Reading a nanobody's interface with a DUF465 protein

The surface this nanobody covers is helical, with charged and polar side chains interspersed among leucines and isoleucines. It belongs to a DUF465 domain-containing protein from unclassified Acidobacteriota. All structures and binding changes described here come from computer prediction, not from laboratory measurement.

Target sequence: MPNLEALRAELMANHDEFRSLAEEHRKCEARLQELHAKSLLSQEDEIQEKQIKVHKLRLKDRMEQLLREHRAASVGS

Starting nanobody sequence: QVQLVEYGGGSVQAGGYLRLSCVASGSTSNIDLMGWYRQAPGKERELVASILTVGITNYADSVKGRFTISRDNAKNTVYLQMNSLKPEDTAVYYCAAIRLLSSGTNYWGQGTQVTVSS

Backbone model:
């Protein structure tokens, strides 16, 4: 099947939106790791955790959409 | 630090509309996530809508199709267009801003009242 690692590397190098999405996704992961390392979450922490999990998923979904669109576009060349 | 000021709250009849705005000032670089929460008397604060710098949005199910969040990154402003308002939308609406890499510092506005009468 197609080499997703090569496709991701190409978009990271050449696609501004994909890079921004990936950076935001990494920030979401880092914040979630920080929250999960706490022994006690405040109410504000719990609100933030829920939001970040949803946004992390939507970032991933958008990045996957861009990968599919890039693959489809390259078939037409 | 970041200061958030909400505008646009008020009273309207059911079926009406309001547009909220929230202006962030101070050290506003690297605010990743902005959004709107609401709290009705006797209830917990709940998400209404949120938006990342990259434009990805999230909405509570109760407001999908009626509310639209948008963001002007150059003005550090987030907007909430509220259409087809219902009495159950009555609450204090709070603007929030989050830097993901700031050790969890959340910034909140003081809130603006929205009242929807039947």

Residues are numbered sequentially along each chain, with no antibody numbering scheme. Each step makes one replacement in the running best, which at first is the starting nanobody.

Binder Ile56, in the CDR2 loop, rests against target Leu21, Arg58 and Arg62. What is the likely effect of Ile56 to Arg?

A large loss in predicted binding. The arginine still touches target Leu21 and Arg62, but brings its positive charge close to the latter, and binder Asn58 loses its hydrogen bond to target Arg58. Charge repulsion is the probable cause.

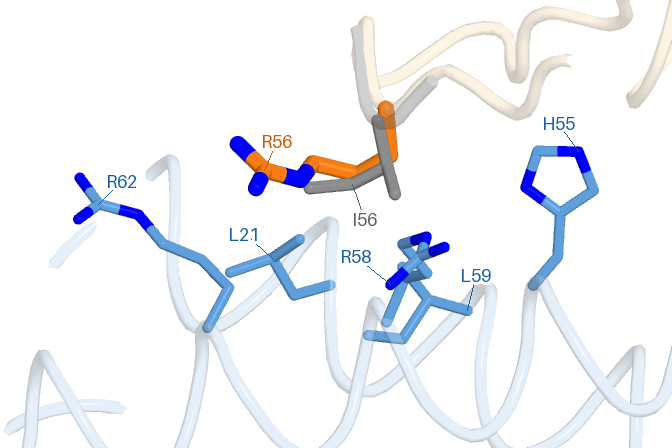
Ile56 to Arg, with the old side chain gray, the new one orange, and target Leu21, His55, Arg58, Leu59 and Arg62 blue. Here and below, any dashes link polar atoms that lie close in one sampled model; the text counts only contacts that most of the models share.

Next door, binder Thr57 only grazes target His55 and Arg58. Does Thr57 to Glu favor or disfavor binding?

It is predicted to disfavor binding. The glutamate's backbone hydrogen-bonds to target Arg58, but no salt bridge forms, and binder Ile56 loses touch with target Arg62. An acid near arginines may gain little unless it actually pairs with one.

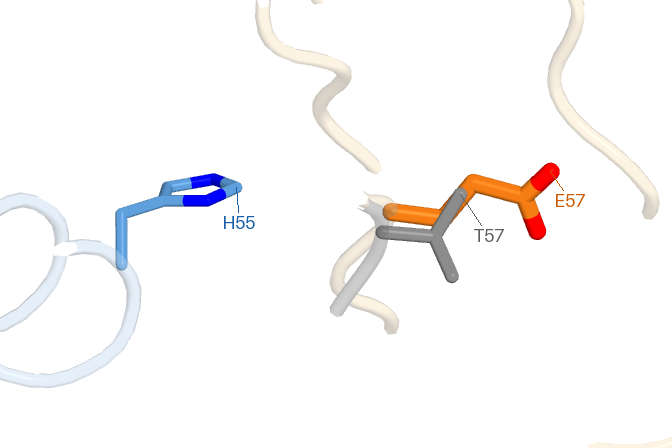
Thr57 to Glu, beside target His55.

Binder Leu100, in CDR3, nestles among target Lys27, Cys28, Arg31 and Ile52. With Leu100 to Pro, would the binder hold on more firmly?

No, it is expected to hold far less firmly. The variant cannot be placed reliably on the target, so its contacts are unknown. Proline lacks leucine's reach and restricts the backbone, and either could be responsible.

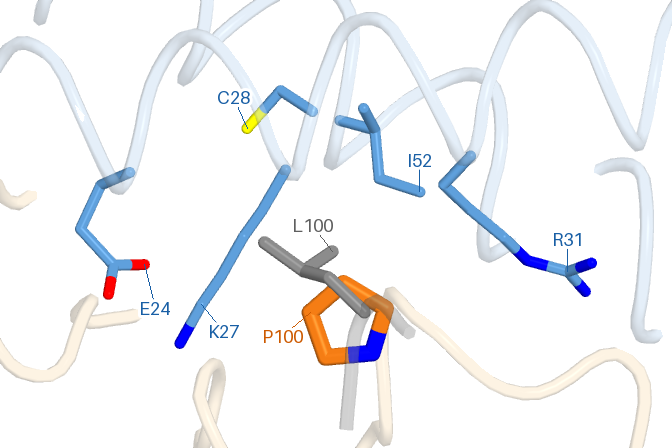
Leu100 to Pro, with target Glu24, Lys27, Cys28, Arg31 and Ile52.

Binder Asn106, also in CDR3, hydrogen-bonds to target Gln48. Does Asn106 to Trp improve the fit at the interface?

No, predicted binding worsens. Tryptophan lies against target Glu44 and Gln48 without making the hydrogen bond. Its rigid double ring may be too bulky to settle well here.

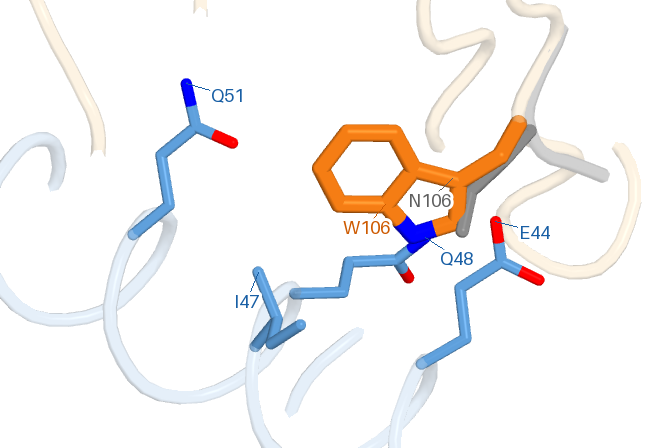
Asn106 to Trp, with target Glu44, Ile47, Gln48 and Gln51.

Binder Ser50, in CDR2, hydrogen-bonds to both Gln51 and His55 of the target. How is binding affected by Ser50 to Val?

Negatively, in the prediction. Valine touches the same two residues but has no hydroxyl to bond with them. A new hydrogen bond from the backbone of binder Thr57 to target Arg58 apparently cannot make up the difference.

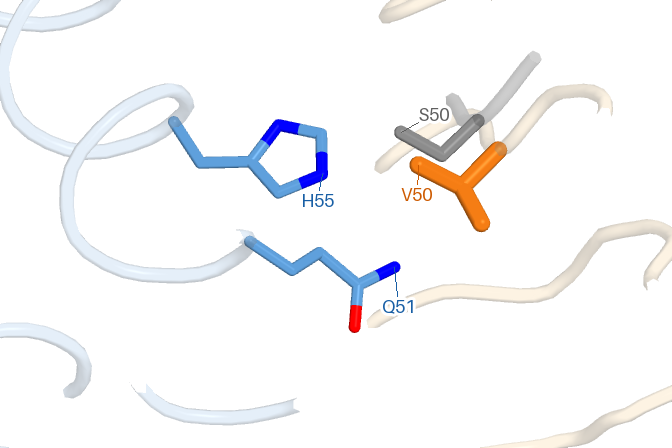
Ser50 to Val, beside target Gln51 and His55.

Binder Asp32, in CDR1, forms a salt bridge with target Lys27 while pressing against the similarly charged target Glu24. Does the Asp32 to Ser variant hold on more tightly?

Seemingly not; its modelled grip loosens. Serine removes the acid pairing and hydrogen-bonds to target Glu24, but gives up the salt bridge. That attraction appears to outweigh the nearby repulsion.

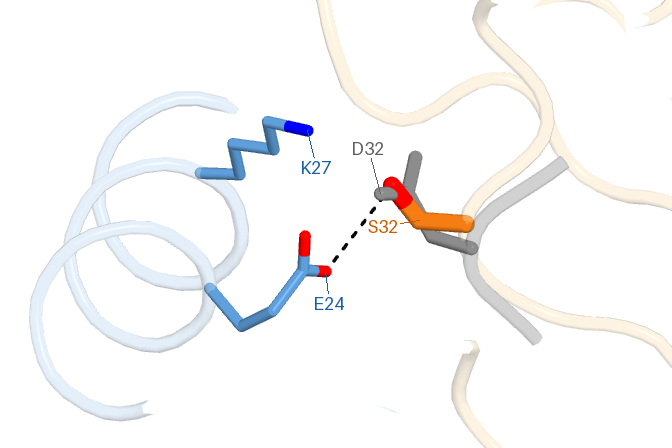
Asp32 to Ser, beside target Glu24 and Lys27.

Binder Leu101, in CDR3, leans on target Lys27. What is Leu101 to Gly likely to do?

No real change is predicted, and the running best keeps leucine. Glycine makes a backbone-to-backbone hydrogen bond with target Lys27. Elsewhere, the backbone of binder Ser103 bonds to target Glu34, binder Ile56 trades target Leu21 for Leu59, and binder Leu100 leaves target Cys28. Gains and losses plausibly cancel.

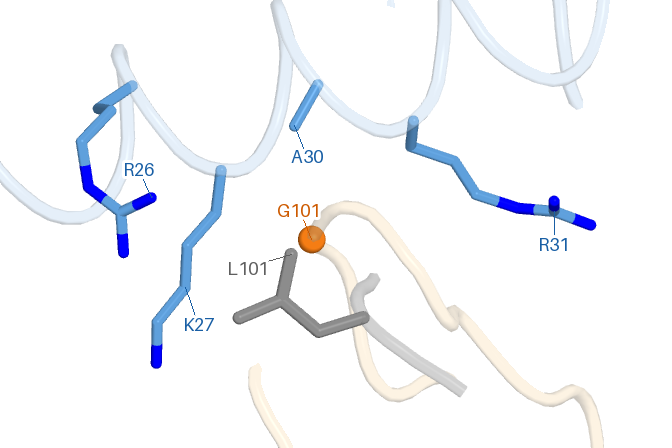
Leu101 to Gly, with target Arg26, Lys27, Ala30 and Arg31.

Further along CDR3, binder Ser103 just brushes target Arg31 and Glu34. Does Ser103 to Gly work for or against binding?

It favors binding in the prediction, and this variant becomes the running best. The backbone of Gly103 hydrogen-bonds to target Arg31. Binder Ile56 also reaches target Leu59, the backbone of binder Thr57 bonds to target Arg58, and binder Lys64 no longer sits near that arginine's like charge. Glycine may allow a loop shape that presents the backbone to target Arg31.

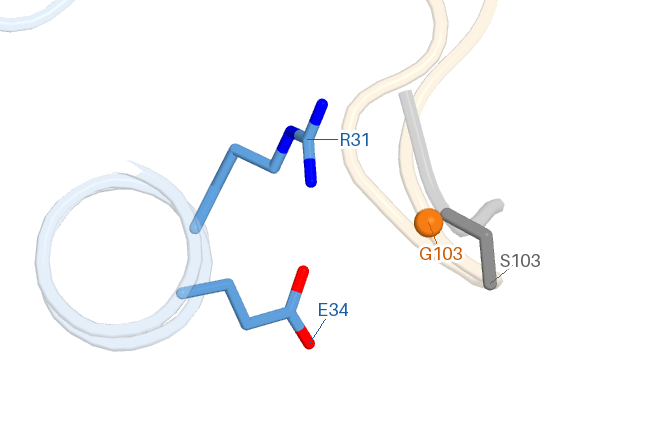
Ser103 to Gly, beside target Arg31 and Glu34.

In this design, binder Leu52 of CDR2 contacts target Glu24, His55 and Leu59. Would Leu52 to Phe give a firmer hold?

No, the computed hold is weaker. Phenylalanine keeps target His55 and Leu59 but loses Glu24, and binder Asn58 comes away from target Val54. The larger ring may nudge the loop out of position.

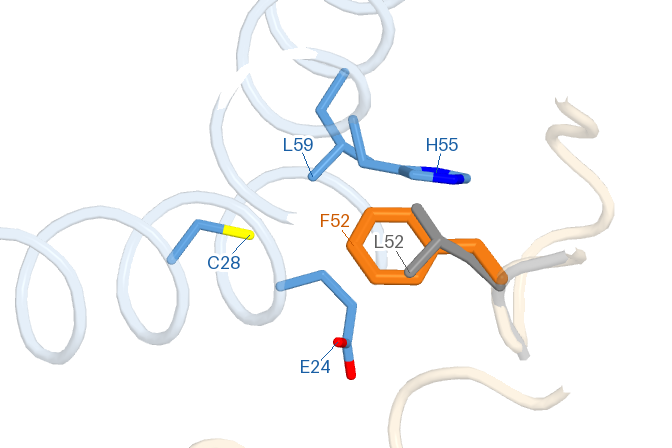
Leu52 to Phe, with target Glu24, Cys28, His55 and Leu59.

Binder Asn106 now touches and hydrogen-bonds to target Glu44 and Gln48, with a bond to the Glu44 backbone as well. Does Asn106 to Leu make the surfaces more complementary?

Yes, predicted binding improves, and Leu106 joins Gly103 in the running best. Leucine fits against target Glu44, Ile47 and Gln48, while binder Thr53 gains target Glu24 and binder Ile56 lets go of target Leu59. Nonpolar contact with target Ile47, which tryptophan does not make, probably more than repays the lost hydrogen bonds.

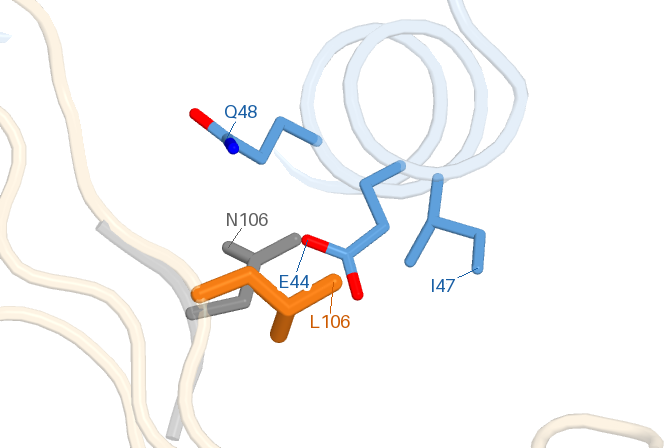
Asn106 to Leu, with target Glu44, Ile47 and Gln48.

Binder Val54, in CDR2, sits against target Ser20, Leu21 and Glu24. How does binding respond to Val54 to Leu?

It is predicted to weaken. Leucine keeps the same partners, but binder Thr53 loses target Glu24, binder Ile56 shifts from target Leu21 to Leu59, and binder Ile98 picks up target Gln51. The longer side chain seems to displace its neighbors.

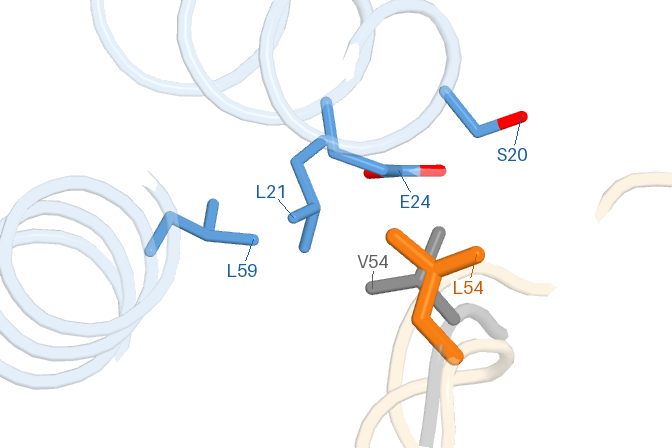
Val54 to Leu, with target Ser20, Leu21, Glu24 and Leu59.

Binder Leu33, in CDR1, lies across target Gln51 and His55. Does the Leu33 to Ile variant grip more tightly?

Seemingly not; its predicted grip stays similar, and leucine is retained. Isoleucine touches only target His55, but binder Ile98 takes up the contact with target Gln51, which may compensate.

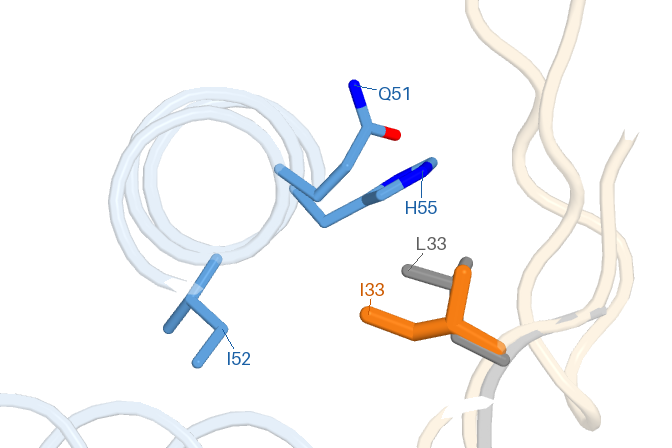
Leu33 to Ile, with target Gln51, Ile52 and His55.

Binder Arg99, in CDR3, makes no lasting contact with the target. What is the likely effect of Arg99 to Lys?

Essentially none is predicted, so arginine stays. Lysine finds no consistent partner either. Keeping the same charge at an unengaged position presumably leaves the interface undisturbed.

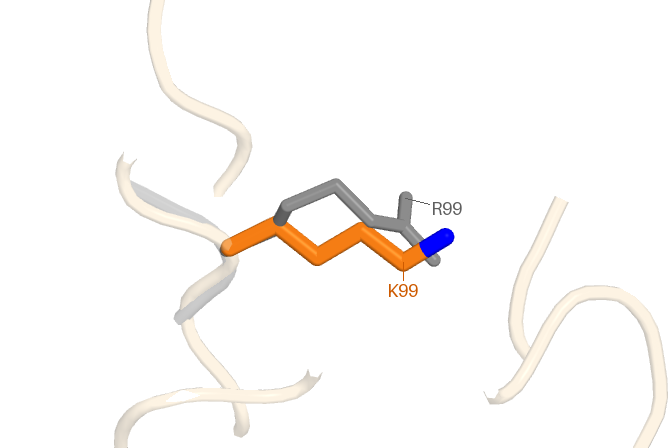
Arg99 to Lys, with no target residue near enough to be drawn.

Binder Ser50 still hydrogen-bonds to target Gln51 and His55. Does Ser50 to Pro favor or disfavor binding?

It strongly disfavors binding in the prediction. Proline touches target Gln51 but makes neither bond. Binder Leu33 loses target Gln51, and binder Thr53 and Val54 lose target Glu24, although binder Ile56 gains target Leu59. Like valine, proline lacks the hydroxyl, and it probably distorts the backbone too.

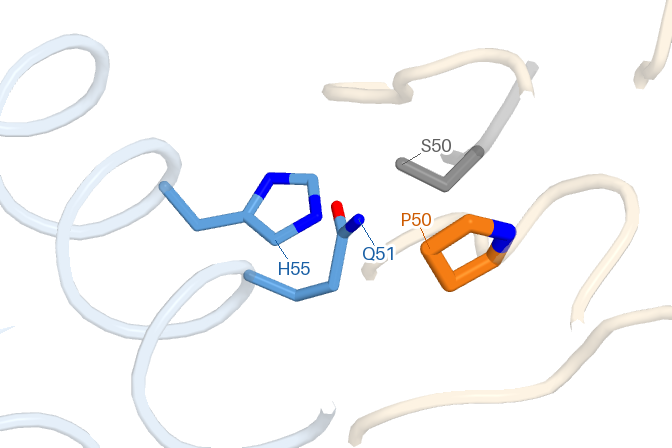
Ser50 to Pro, beside target Gln51 and His55.

Binder Leu33 remains against target Gln51 and His55. Would the binder hold more firmly with Leu33 to Phe?

No, far less firmly, as modelled. The ring keeps both partners and adds target Cys28 and Ile52, while binder Ile98 gains target Gln51 and binder Thr53 loses target Glu24. The contacts alone do not explain so large a drop. Crowding is possible, since binder Leu100 already covers target Cys28 and Ile52.

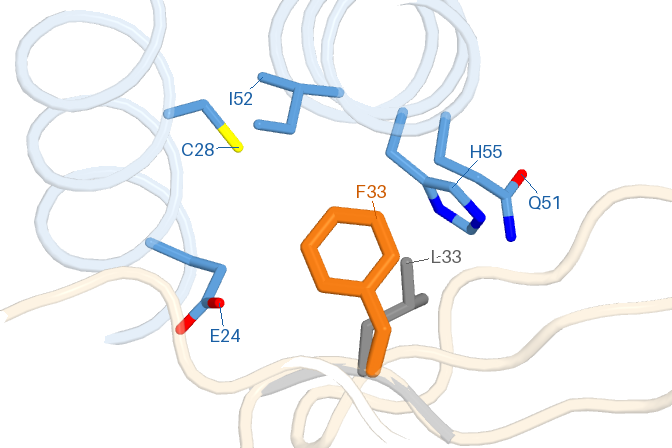
Leu33 to Phe, with target Glu24, Cys28, Gln51, Ile52 and His55.

Binder Asp32 still lies beside target Glu24 and pairs with target Lys27. Does Asp32 to Lys improve complementarity?

No, predicted binding worsens sharply. The salt bridge gives way to two neighboring positive charges. Binder Thr53 also loses target Glu24, and the bond to target Arg31 passes from binder Gly103 to Gly104. Together with the milder loss for serine, this suggests that target Lys27 sets the charge preference here.

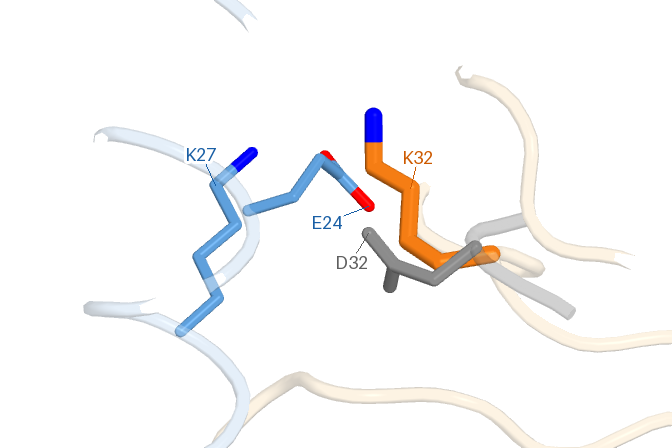
Asp32 to Lys, beside target Glu24 and Lys27.

Binder Leu106 is seated against target Glu44, Ile47 and Gln48. How is binding affected by Leu106 to Lys?

Very negatively, by prediction. No dependable bound arrangement emerges, so there are no contacts to read. Perhaps placing a charge against target Ile47 costs more than any attraction to target Glu44 returns.

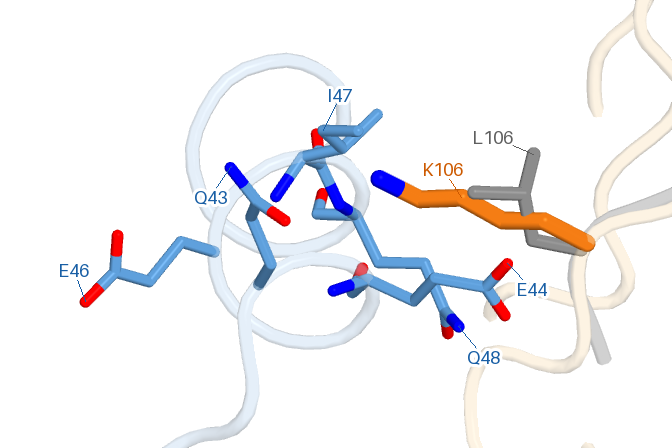
Leu106 to Lys, laid onto the earlier design's pose, with target Gln43, Glu44, Glu46, Ile47 and Gln48.

Given that binder Leu33 spans target Gln51 and His55, does the Leu33 to Val variant hold on more tightly?

Apparently not; its computed grip slackens. Valine reaches only target His55. Binder Tyr37 gains a hydrogen bond to target Gln51, but binder Lys64 again approaches the like charge of target Arg58. Since isoleucine is tolerated, valine may simply fill too little space.

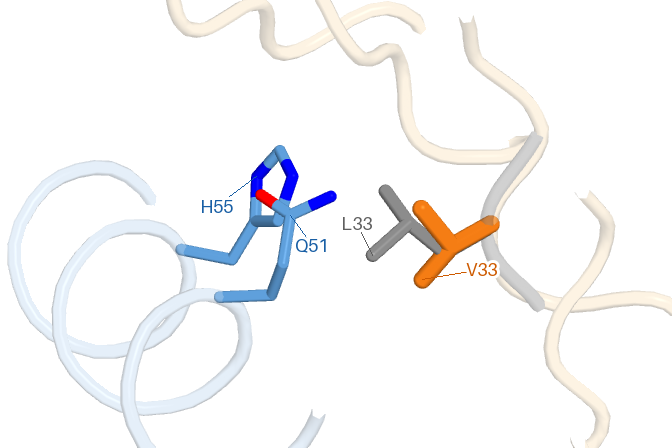
Leu33 to Val, beside target Gln51 and His55.

Binder Gly103 hydrogen-bonds through its backbone to target Arg31. What is likely to follow from Gly103 to Asn?

No real change in predicted binding, so glycine stays. Asparagine has no persistent target contact, but the backbone of binder Gly104 takes over the bond. Asparagine, like glycine, accepts unusual backbone angles, so loop shape may matter more here than side-chain contact.

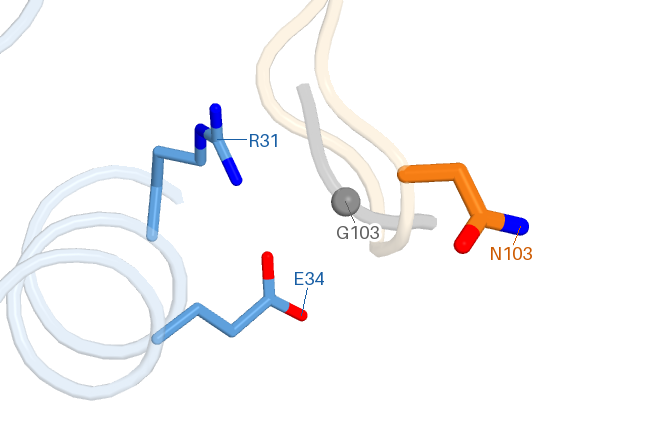
Gly103 to Asn, beside target Arg31 and Glu34.

The best design overall carries two replacements, Ser103 to Gly and Asn106 to Leu. It is predicted to bind far better than the starting nanobody, and its interface is modelled with confidence.

Final nanobody sequence: QVQLVEYGGGSVQAGGYLRLSCVASGSTSNIDLMGWYRQAPGKERELVASILTVGITNYADSVKGRFTISRDNAKNTVYLQMNSLKPEDTAVYYCAAIRLLSGGTLYWGQGTQVTVSS

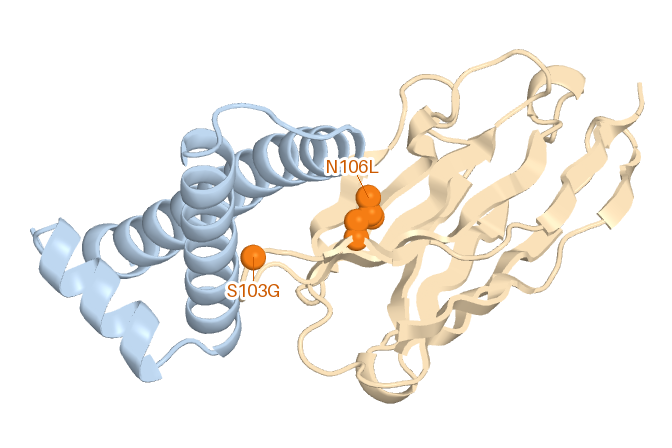
The final complex, with the target pale blue, the binder pale orange, and side chains that differ from the start as orange spheres.

What, then, does this target want from a binder? In CDR3, the predictions favor leucine at 100, against target Lys27, Cys28, Arg31 and Ile52, and leucine at 106, against target Glu44, Ile47 and Gln48. They also favor a loop that offers its backbone to target Arg31, with glycine or asparagine at 103. Binder positions 99 and 101 tolerate the replacements tried.

In CDR1 and CDR2, they favor aspartate at binder position 32 to pair with target Lys27, and serine at 50 to hydrogen-bond with target Gln51 and His55. Around these belong aliphatic binder side chains of closely matched size: leucine or isoleucine at 33, leucine at 52, valine at 54 and isoleucine at 56.

The predictions weigh against positive charge at binder positions 32, 56 and 106, proline at 50 and 100, aromatic rings at 33, 52 and 106, and glutamate at 57. On this surface, matching size and charge appears to matter more than touching additional residues.